# Tuning an antibody against a HepT-like ribonuclease domain-containing protein

The target is a HepT-like ribonuclease domain-containing protein from the Terrabacteria group.

Target sequence: MSRRSQESYLWDIADSCRAILEFTQGRSFSDYKEDRMLRRAVERELSIVGEAVSQAARRFPEMEQYIGDVRQIVGFRNRIIHAYADVDPAIIWGIVRNEVPPLLEMAEALLGERP

Starting antibody Fv, with heavy (HC) and light (LC) chains each numbered sequentially: VH: DVQLQESGPSLVKPSQTLSLTCSVTGDSVEFGAWSWIRKFPGNRLEYMGYVFLLDITEYNPSLKSRISITRDTSKNQYYLDLNSVTTEDTATYYCANKHGYYWGQGTLVTVSA VL: DIVLTQSPATLSVTPGNSVSLSCRASQSVSVALHWYQQKSHESPRLLIKYARLRHSGIPSRFRGRGRGTRFRLSINSVETEDFGMYFCQQSVSSPLTFGGGTKLEIK

Modelled complex:
Amino acid sequence: MSRRSQESYLWDIADSCRAILEFTQGRSFSDYKEDRMLRRAVERELSIVGEAVSQAARRFPEMEQYIGDVRQIVGFRNRIIHAYADVDPAIIWGIVRNEVPPLLEMAEALLGERP
Amino acid sequence: DVQLQESGPSLVKPSQTLSLTCSVTGDSVEFGAWSWIRKFPGNRLEYMGYVFLLDITEYNPSLKSRISITRDTSKNQYYLDLNSVTTEDTATYYCANKHGYYWGQGTLVTVSA
Amino acid sequence: DIVLTQSPATLSVTPGNSVSLSCRASQSVSVALHWYQQKSHESPRLLIKYARLRHSGIPSRFRGRGRGTRFRLSINSVETEDFGMYFCQQSVSSPLTFGGGTKLEIK
Repeated sequence: MSRRSQESYLWDIADSCRAILEFTQGRSFSDYKEDRMLRRAVERELSIVGEAVSQAARRFPEMEQYIGDVRQIVGFRNRIIHAYADVDPAIIWGIVRNEVPPLLEMAEALLGERP
Repeated sequence: DVQLQESGPSLVKPSQTLSLTCSVTGDSVEFGAWSWIRKFPGNRLEYMGYVFLLDITEYNPSLKSRISITRDTSKNQYYLDLNSVTTEDTATYYCANKHGYYWGQGTLVTVSA
Repeated sequence: DIVLTQSPATLSVTPGNSVSLSCRASQSVSVALHWYQQKSHESPRLLIKYARLRHSGIPSRFRGRGRGTRFRLSINSVETEDFGMYFCQQSVSSPLTFGGGTKLEIK
């Protein structure tokens, strides 16, 4: 009935980014590589982030200006959805360390945010 | 602590290739996005580009086919190659991570005959 | 390319006074506008990310605001260590671009 607002997409993006950072807090790449449950949890949250980013960018022109910064995350979501085998843990770890924190910061800044 | 350090020649002749190395300690170049930025005389900054996962690169279009940014994970280094330099490429060159959290101290490269 | 225009080019201030630096974008950059400080003979230092978030270790006297095309960096009660160059940078569109800078100098 109601359309999803830009704030609703940003909330989902922020929520999943926070979850990823919480799941990986204090972990090394070796820890991540060896923990299958952790890998599946992070992969699921990144897929949620990628879908929300993709939909928000299509529906809200302001988010389209951000496409270049999050293109890698959206491309990753597409690879997860279409892959038959495990995604390379190093690729995911790079995204978690390099792109998730800035994406969360951007989402919080757009929400007009709380600490 | 993440630390970056540029190294390479301080003088390059026109038409040659400018090659710089950034040595990284405290983090792995495998997992980051690693960039080159230069500062021209007169305080103008230019973001040259970066290298990311799977050797994906993003280059400033003004540098097109002249620029190459690569990495070597076994040495924990990444590199700038800028072909066919002119005196207009004289600048201080910085390595930095993509988001600007960590910077090298910069190295002045003069292009002169 | 997105052009970032900083004003004023030079700002003279007596320590203890407050200042505000301006950055204007040629098209909307949303909140993807960041501020750097560069002192003589030093590398750039990230101050503010995403228009208003202070980077780790940055004193609370530095405050950013803005959205879209107009951004400001405020420095409350300028200290002698604050003099130098200030640059804004956008990260919404490739190529990433910097403003021309504002020189903050002692009056």

All structures and mutation effects here come from computation, not from experiment.

## Variant 1

In complex with the target, the variant with HC F52→E and HC Y101→I is predicted to have sharply reduced affinity. Originally, HC F52 rests against target Q72 and E99, and HC Y101 hydrogen-bonds to target E105. The variant cannot be placed reliably, so its contacts are unknown. Putting an acid near target E99 and removing the tyrosine hydroxyl could both hurt. The starting design remains the current lead.

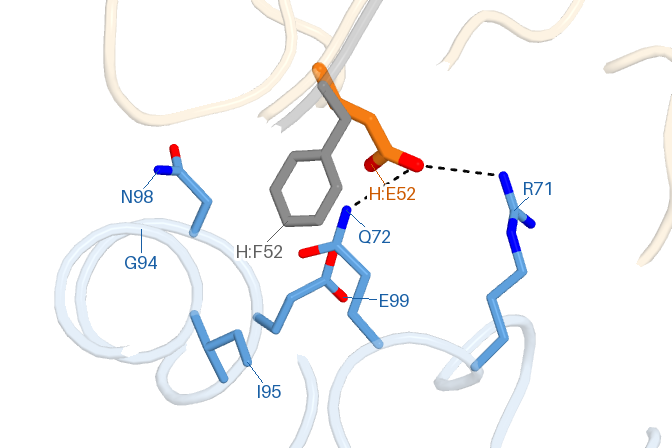
HC F52→E near target Q72, N98 and E99, with the old side chain gray, the new one orange and target residues blue. Throughout, dashed lines are the polar contacts of just the one model drawn; only those that persist from model to model count as bonds in the text.

## Variant 2

If you make HC G32→L and LC R52→T, predicted binding goes up substantially. The glycine only grazes target N98, whereas leucine lies against both R97 and N98. The threonine gives up a salt bridge to target E113. Filling the space beside the glycine plausibly outweighs that loss, though neither mutation is tested alone. Both carry forward into the current lead.

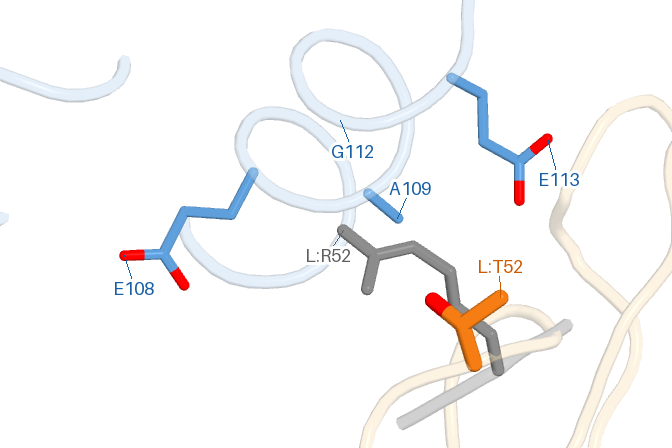
LC R52→T beside target A109 and E113.

## Variant 3

The way I read the prediction, HC L32→I with LC V92→L is a non-event for binding. Isoleucine, which branches closer to the backbone, keeps target R97 but lets go of N98. The longer LC L92 retains target Q65 and also reaches G68. A small loss and a small gain may cancel, and neither mutation is kept.

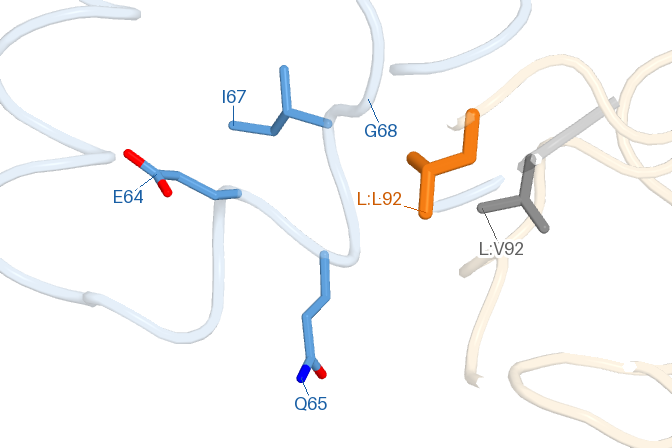
LC V92→L beside target Q65 and G68.

## Variant 4

The variant with HC D27→S and HC F31→T shows much poorer predicted binding. Serine loses the salt bridge to target R97. The phenylalanine ring spans target F29, A90, W93, G94 and R97, while threonine offers only a backbone hydrogen bond to N98. That looks like poor compensation for uncovering a largely hydrophobic patch and breaking a charge pair. The current lead stands.

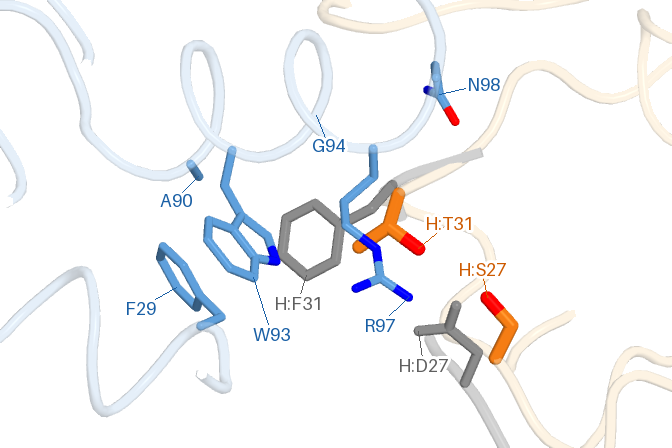
HC F31→T and HC D27→S with target F29, W93, R97 and N98.

## Variant 5

Carrying HC E30→K and HC L32→I, the antibody is expected to bind much like the current lead. HC position 30 just skims target A90 with either charge, which suggests it is too peripheral to matter much. Isoleucine again drops target N98, while HC K98 picks up a salt bridge to target E99. Neither mutation is adopted.

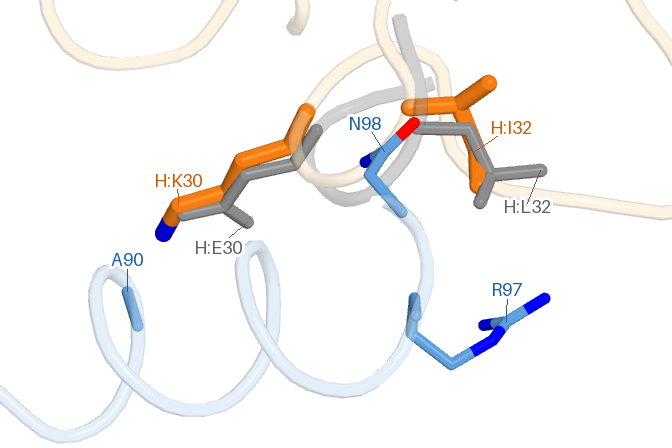
HC L32→I and HC E30→K with target A90, R97 and N98.

## Variant 6

The computed outcome of HC I56→D, HC K98→Q and LC V92→L is a more stable complex. The aspartate edges up to target Q72, where isoleucine has no lasting contact. Glutamine swaps lysine's marginal contact with target E99 for a hydrogen bond to N98, and LC L92 covers target Y66 as well as Q65.

Better polar pairing and broader packing may both contribute, but the credit cannot be divided. All three mutations join the current lead.

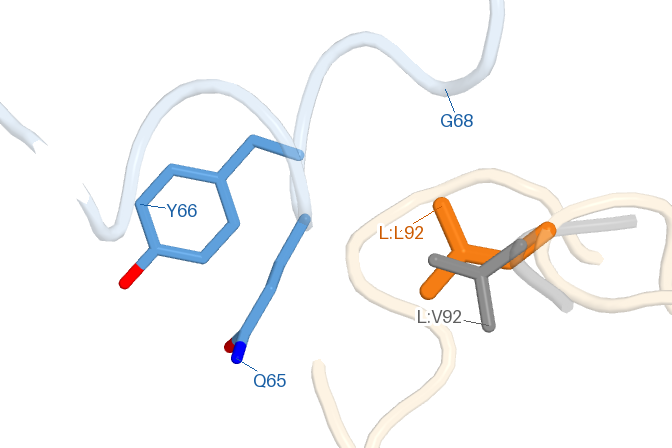
LC V92→L with target Q65, Y66 and G68.

## Variant 7

For the modelled complex, LC T52→S with LC L96→S is an affinity-enhancing change. LC position 52 stays at the fringe near target A109, and LC position 96 has no consistent target contact before or after, so their own contacts do not explain the gain.

Elsewhere, HC D56 gains a hydrogen bond to target Q72, and the LC V31 backbone gains one to target Y66. Perhaps the smaller side chains let the loops settle differently. This variant becomes the current lead.

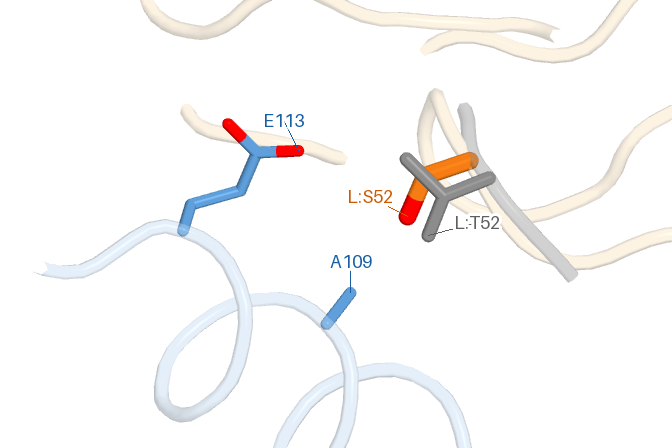
LC T52→S near target A109 and E113.

## Variant 8

If you make HC H99→R, LC S30→N and LC S91→T, predicted binding goes down. Arginine preserves histidine's contacts and adds a salt bridge to target D69, while threonine loses a faint contact there. Asparagine keeps serine's hydrogen bond to target E62 but not to Y66. LC A32 also leaves target Y66, and HC E58 loses its salt bridge to target R71. These losses seem to outweigh the new charge pair, and the variant is set aside.

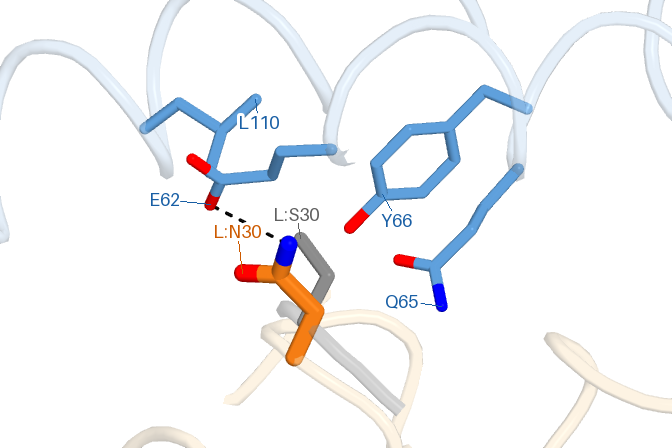
LC S30→N with target E62, Q65 and Y66.

## Variant 9

As I see it, HC F31→M with LC S30→L is a large predicted loss for binding. Methionine still reaches target F29 and W93 but, lacking a broad ring, misses A90, G94 and R97. Leucine has no hydroxyl to replace serine's hydrogen bonds to target E62 and Y66, and the salt bridge between LC R67 and target E62 disappears too. The current lead is unchanged.

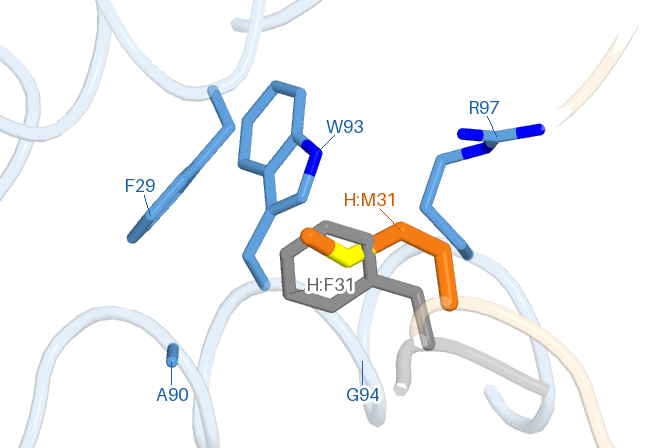
HC F31→M against target F29, A90, W93, G94 and R97.

## Variant 10

The variant with HC L54→R, HC D56→F and LC V31→Y shows poorer modelled binding. Arginine stays on target I91 and adds a salt bridge to D88. However, phenylalanine forfeits aspartate's salt bridge to target R71 and hydrogen bond to Q72. The bulky tyrosine lies against target Y66, L110 and E113 without valine's backbone hydrogen bond to Y66. The lost polar contacts may dominate, and nothing is carried forward.

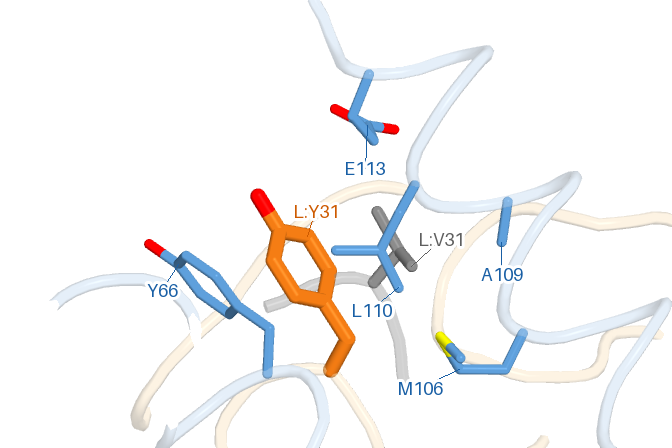
LC V31→Y among target Y66, A109, L110 and E113.

## Variant 11

Carrying HC L32→I, HC D56→E and LC S30→V, the antibody is expected to be a weaker binder than the current lead, which stays. Glutamate has aspartate's charge yet holds neither target R71 nor Q72, hinting that length matters here. Valine touches target E62 but cannot supply serine's hydrogen bonds, and isoleucine once more loses target N98.

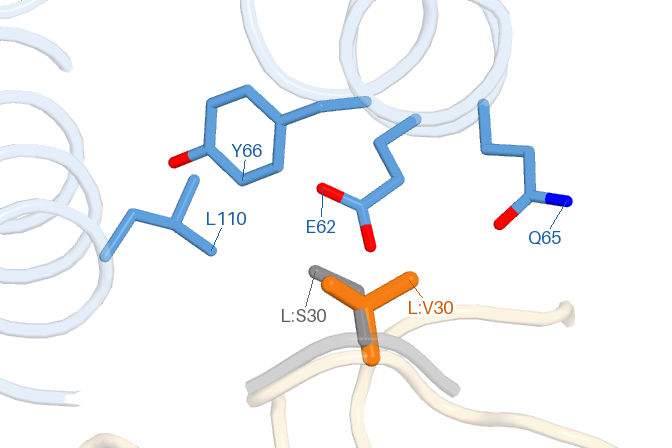
LC S30→V with target E62, Q65 and Y66.

## Variant 12

The predicted outcome of HC F31→L and HC F52→L is a far less stable complex. HC L31 keeps target F29 and W93 and gains a backbone hydrogen bond to N98, but covers less of the patch. HC L52 merely brushes target R71, abandoning the ring's contacts with Q72, G94, N98 and E99. Hydrophobicity apparently cannot stand in for a flat aromatic face at one or both sites. Neither mutation is kept.

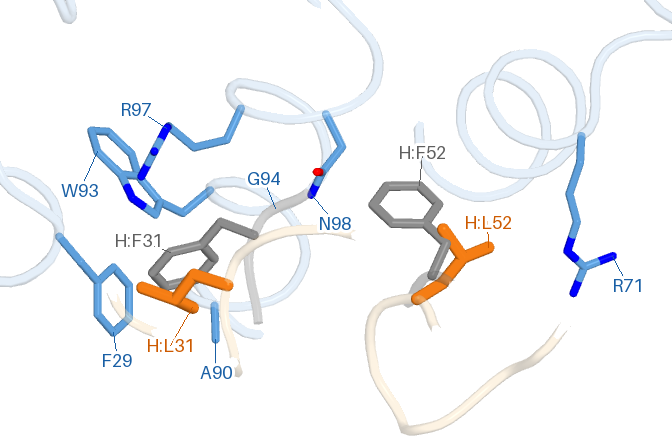
HC F31→L and HC F52→L with target F29, R71, W93, G94 and N98.

## Variant 13

In the modelled complex, combining HC F31→L, LC S30→G and LC Y50→W is a strongly affinity-reducing change. Leucine covers only target W93 and G94, and glycine sheds the hydrogen bonds to target E62 and Y66. Tryptophan retains tyrosine's packing against target P102, E105 and M106, so the other two mutations are the likelier causes. The current lead holds.

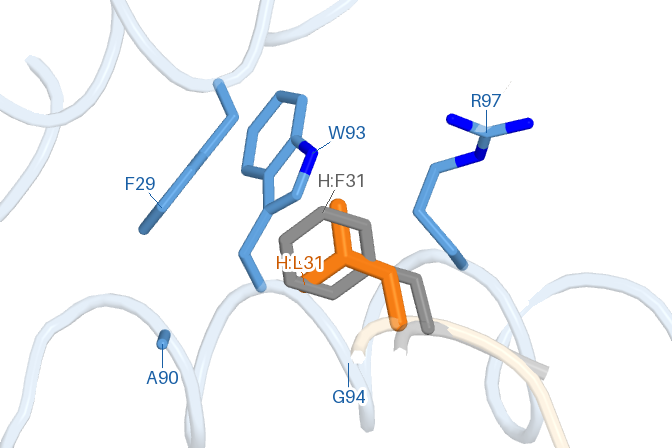
HC F31→L near target F29, W93, G94 and R97.

## Variant 14

If you make HC L32→K and LC L53→G, computed binding drops steeply. Lysine still lies along target R97, but loses N98 and brings like charges together, which probably causes repulsion. Glycine removes the side chain that leans on target E105 and may loosen its loop. Farther away, HC L54 slips off target I91. The variant is discarded.

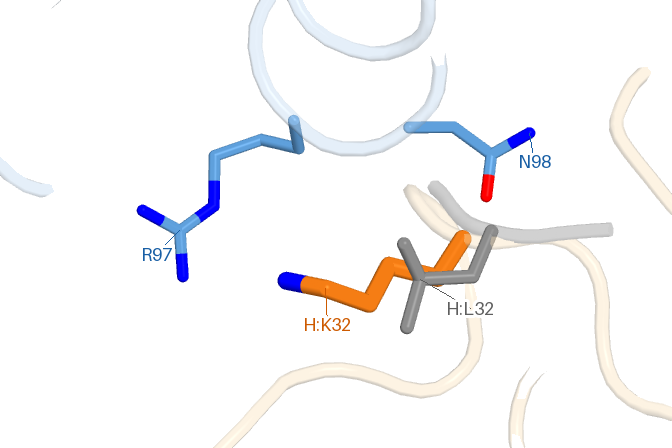
HC L32→K beside target R97 and N98.

## Variant 15

To my eye, HC Y50→R, HC Y101→W and LC L53→F add up to a major loss for predicted binding. The HC tyrosines hydrogen-bond to target R71 and E105 respectively, and neither replacement does. Arginine may also be repelled by target R71. The new phenylalanine trades target E105 for E108, A109 and P115, while HC F52 loses much of its packing. New contacts at the rim do not appear to compensate, so the current lead remains.

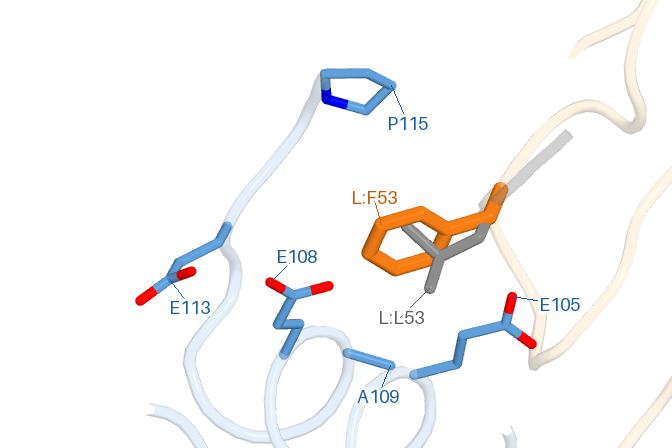
LC L53→F with target E105, E108, A109 and P115.

## Variant 16

The variant with HC L54→D and LC A32→Y shows weaker predicted binding. Charged aspartate, a poor partner for a hydrophobic side chain, gives up most of leucine's contact with target I91. Alanine nestles against target Y66 with a backbone hydrogen bond, whereas tyrosine engages target I67 and M106 instead. LC S30 loses target E62 as well, suggesting that the ring displaces the loop. Neither mutation is retained.

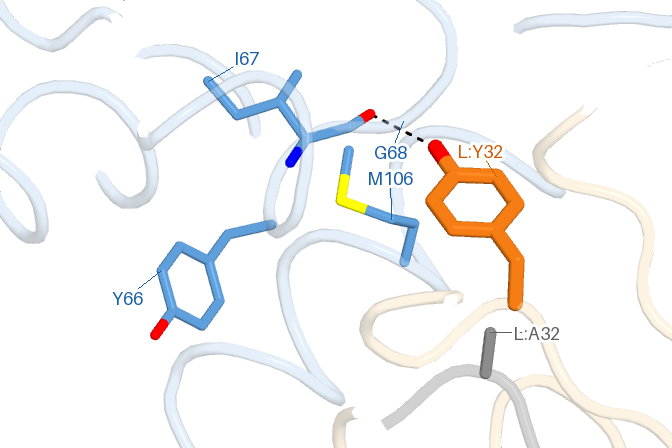
LC A32→Y among target Y66, I67, G68 and M106.

## Variant 17

Carrying HC H99→L and LC V31→A, the antibody is predicted to be a much weaker binder than the current lead. Leucine stays against target P102, but its nonpolar side chain cannot reproduce histidine's hydrogen bond to the target N98 backbone. Alanine seems too short to sit firmly on target A109 and L110, and the backbone hydrogen bonds from LC positions 31 and 32 to target Y66 vanish. Both mutations are dropped.

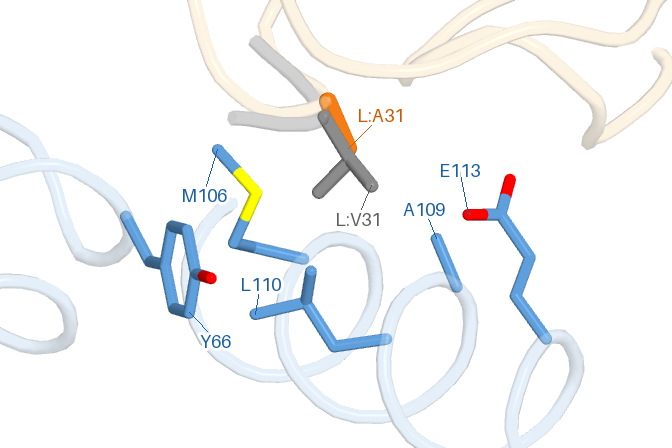
LC V31→A near target Y66, M106, A109 and L110.

## Variant 18

The modelled outcome of HC L54→F and LC Y50→V is a less stable complex. Phenylalanine keeps target I91, but neighbouring HC L53 loses it, possibly through crowding. Valine contacts target E105, M106 and A109, yet lacks tyrosine's reach to P102. Either mutation could be responsible, and the current lead stays in place.

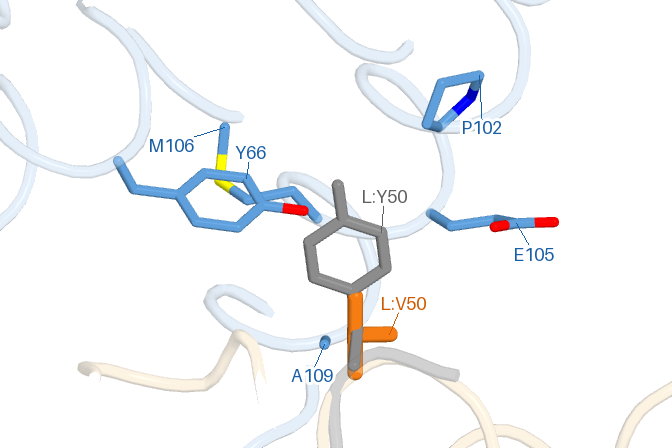
LC Y50→V with target P102, E105, M106 and A109.

## The final design

The best design is variant 7, predicted to bind far better than the start. It carries HC G32→L, HC I56→D, HC K98→Q, LC R52→S (by way of threonine), LC V92→L and LC L96→S.

Final sequence: VH: DVQLQESGPSLVKPSQTLSLTCSVTGDSVEFLAWSWIRKFPGNRLEYMGYVFLLDDTEYNPSLKSRISITRDTSKNQYYLDLNSVTTEDTATYYCANQHGYYWGQGTLVTVSA VL: DIVLTQSPATLSVTPGNSVSLSCRASQSVSVALHWYQQKSHESPRLLIKYASLRHSGIPSRFRGRGRGTRFRLSINSVETEDFGMYFCQQSLSSPSTFGGGTKLEIK

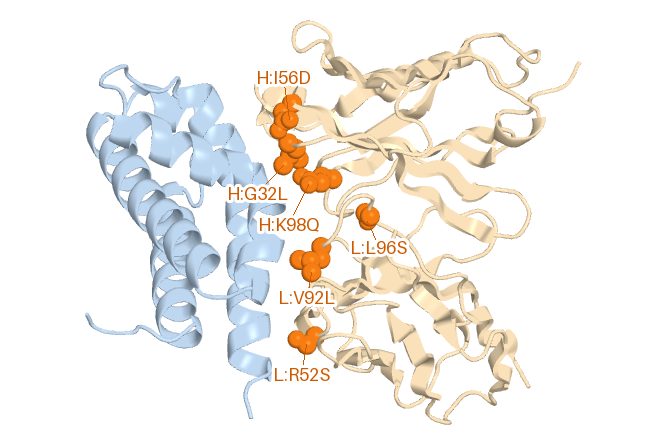
The whole final complex, with the target pale blue, the antibody pale orange and side chains that differ from the start as orange spheres.

## What this target wants

Because the mutations come in groups, preferences at single positions are inferences. On the heavy chain, the predictions favor aromatic rings at HC F31, over target F29 and W93, and at HC F52, between target Q72 and E99. They favor leucine at HC position 32, against target R97 and N98, and at HC position 54, against target I91.

Around that packing, they favor well-fitted polar partners: HC D27 for target R97, HC Y50 and the short acid HC D56 for target R71, HC Q98 and HC H99 for target N98, and HC Y101 for target E105.

On the light chain, the preferred arrangement is a compact loop of LC S30, V31 and A32 around target Y66, with the serine hydroxyl also reaching target E62. LC L92 adds hydrophobic cover on target Q65 and Y66, and the ring of LC Y50 spans target P102, E105 and M106.

The predictions argue against replacing the heavy-chain phenylalanines with non-aromatic residues, placing positive charge beside target R97 or R71, placing acids against target I91 or E99, and enlarging or trimming the loop at target Y66. An extra salt bridge does not appear to be worth disturbing these contacts.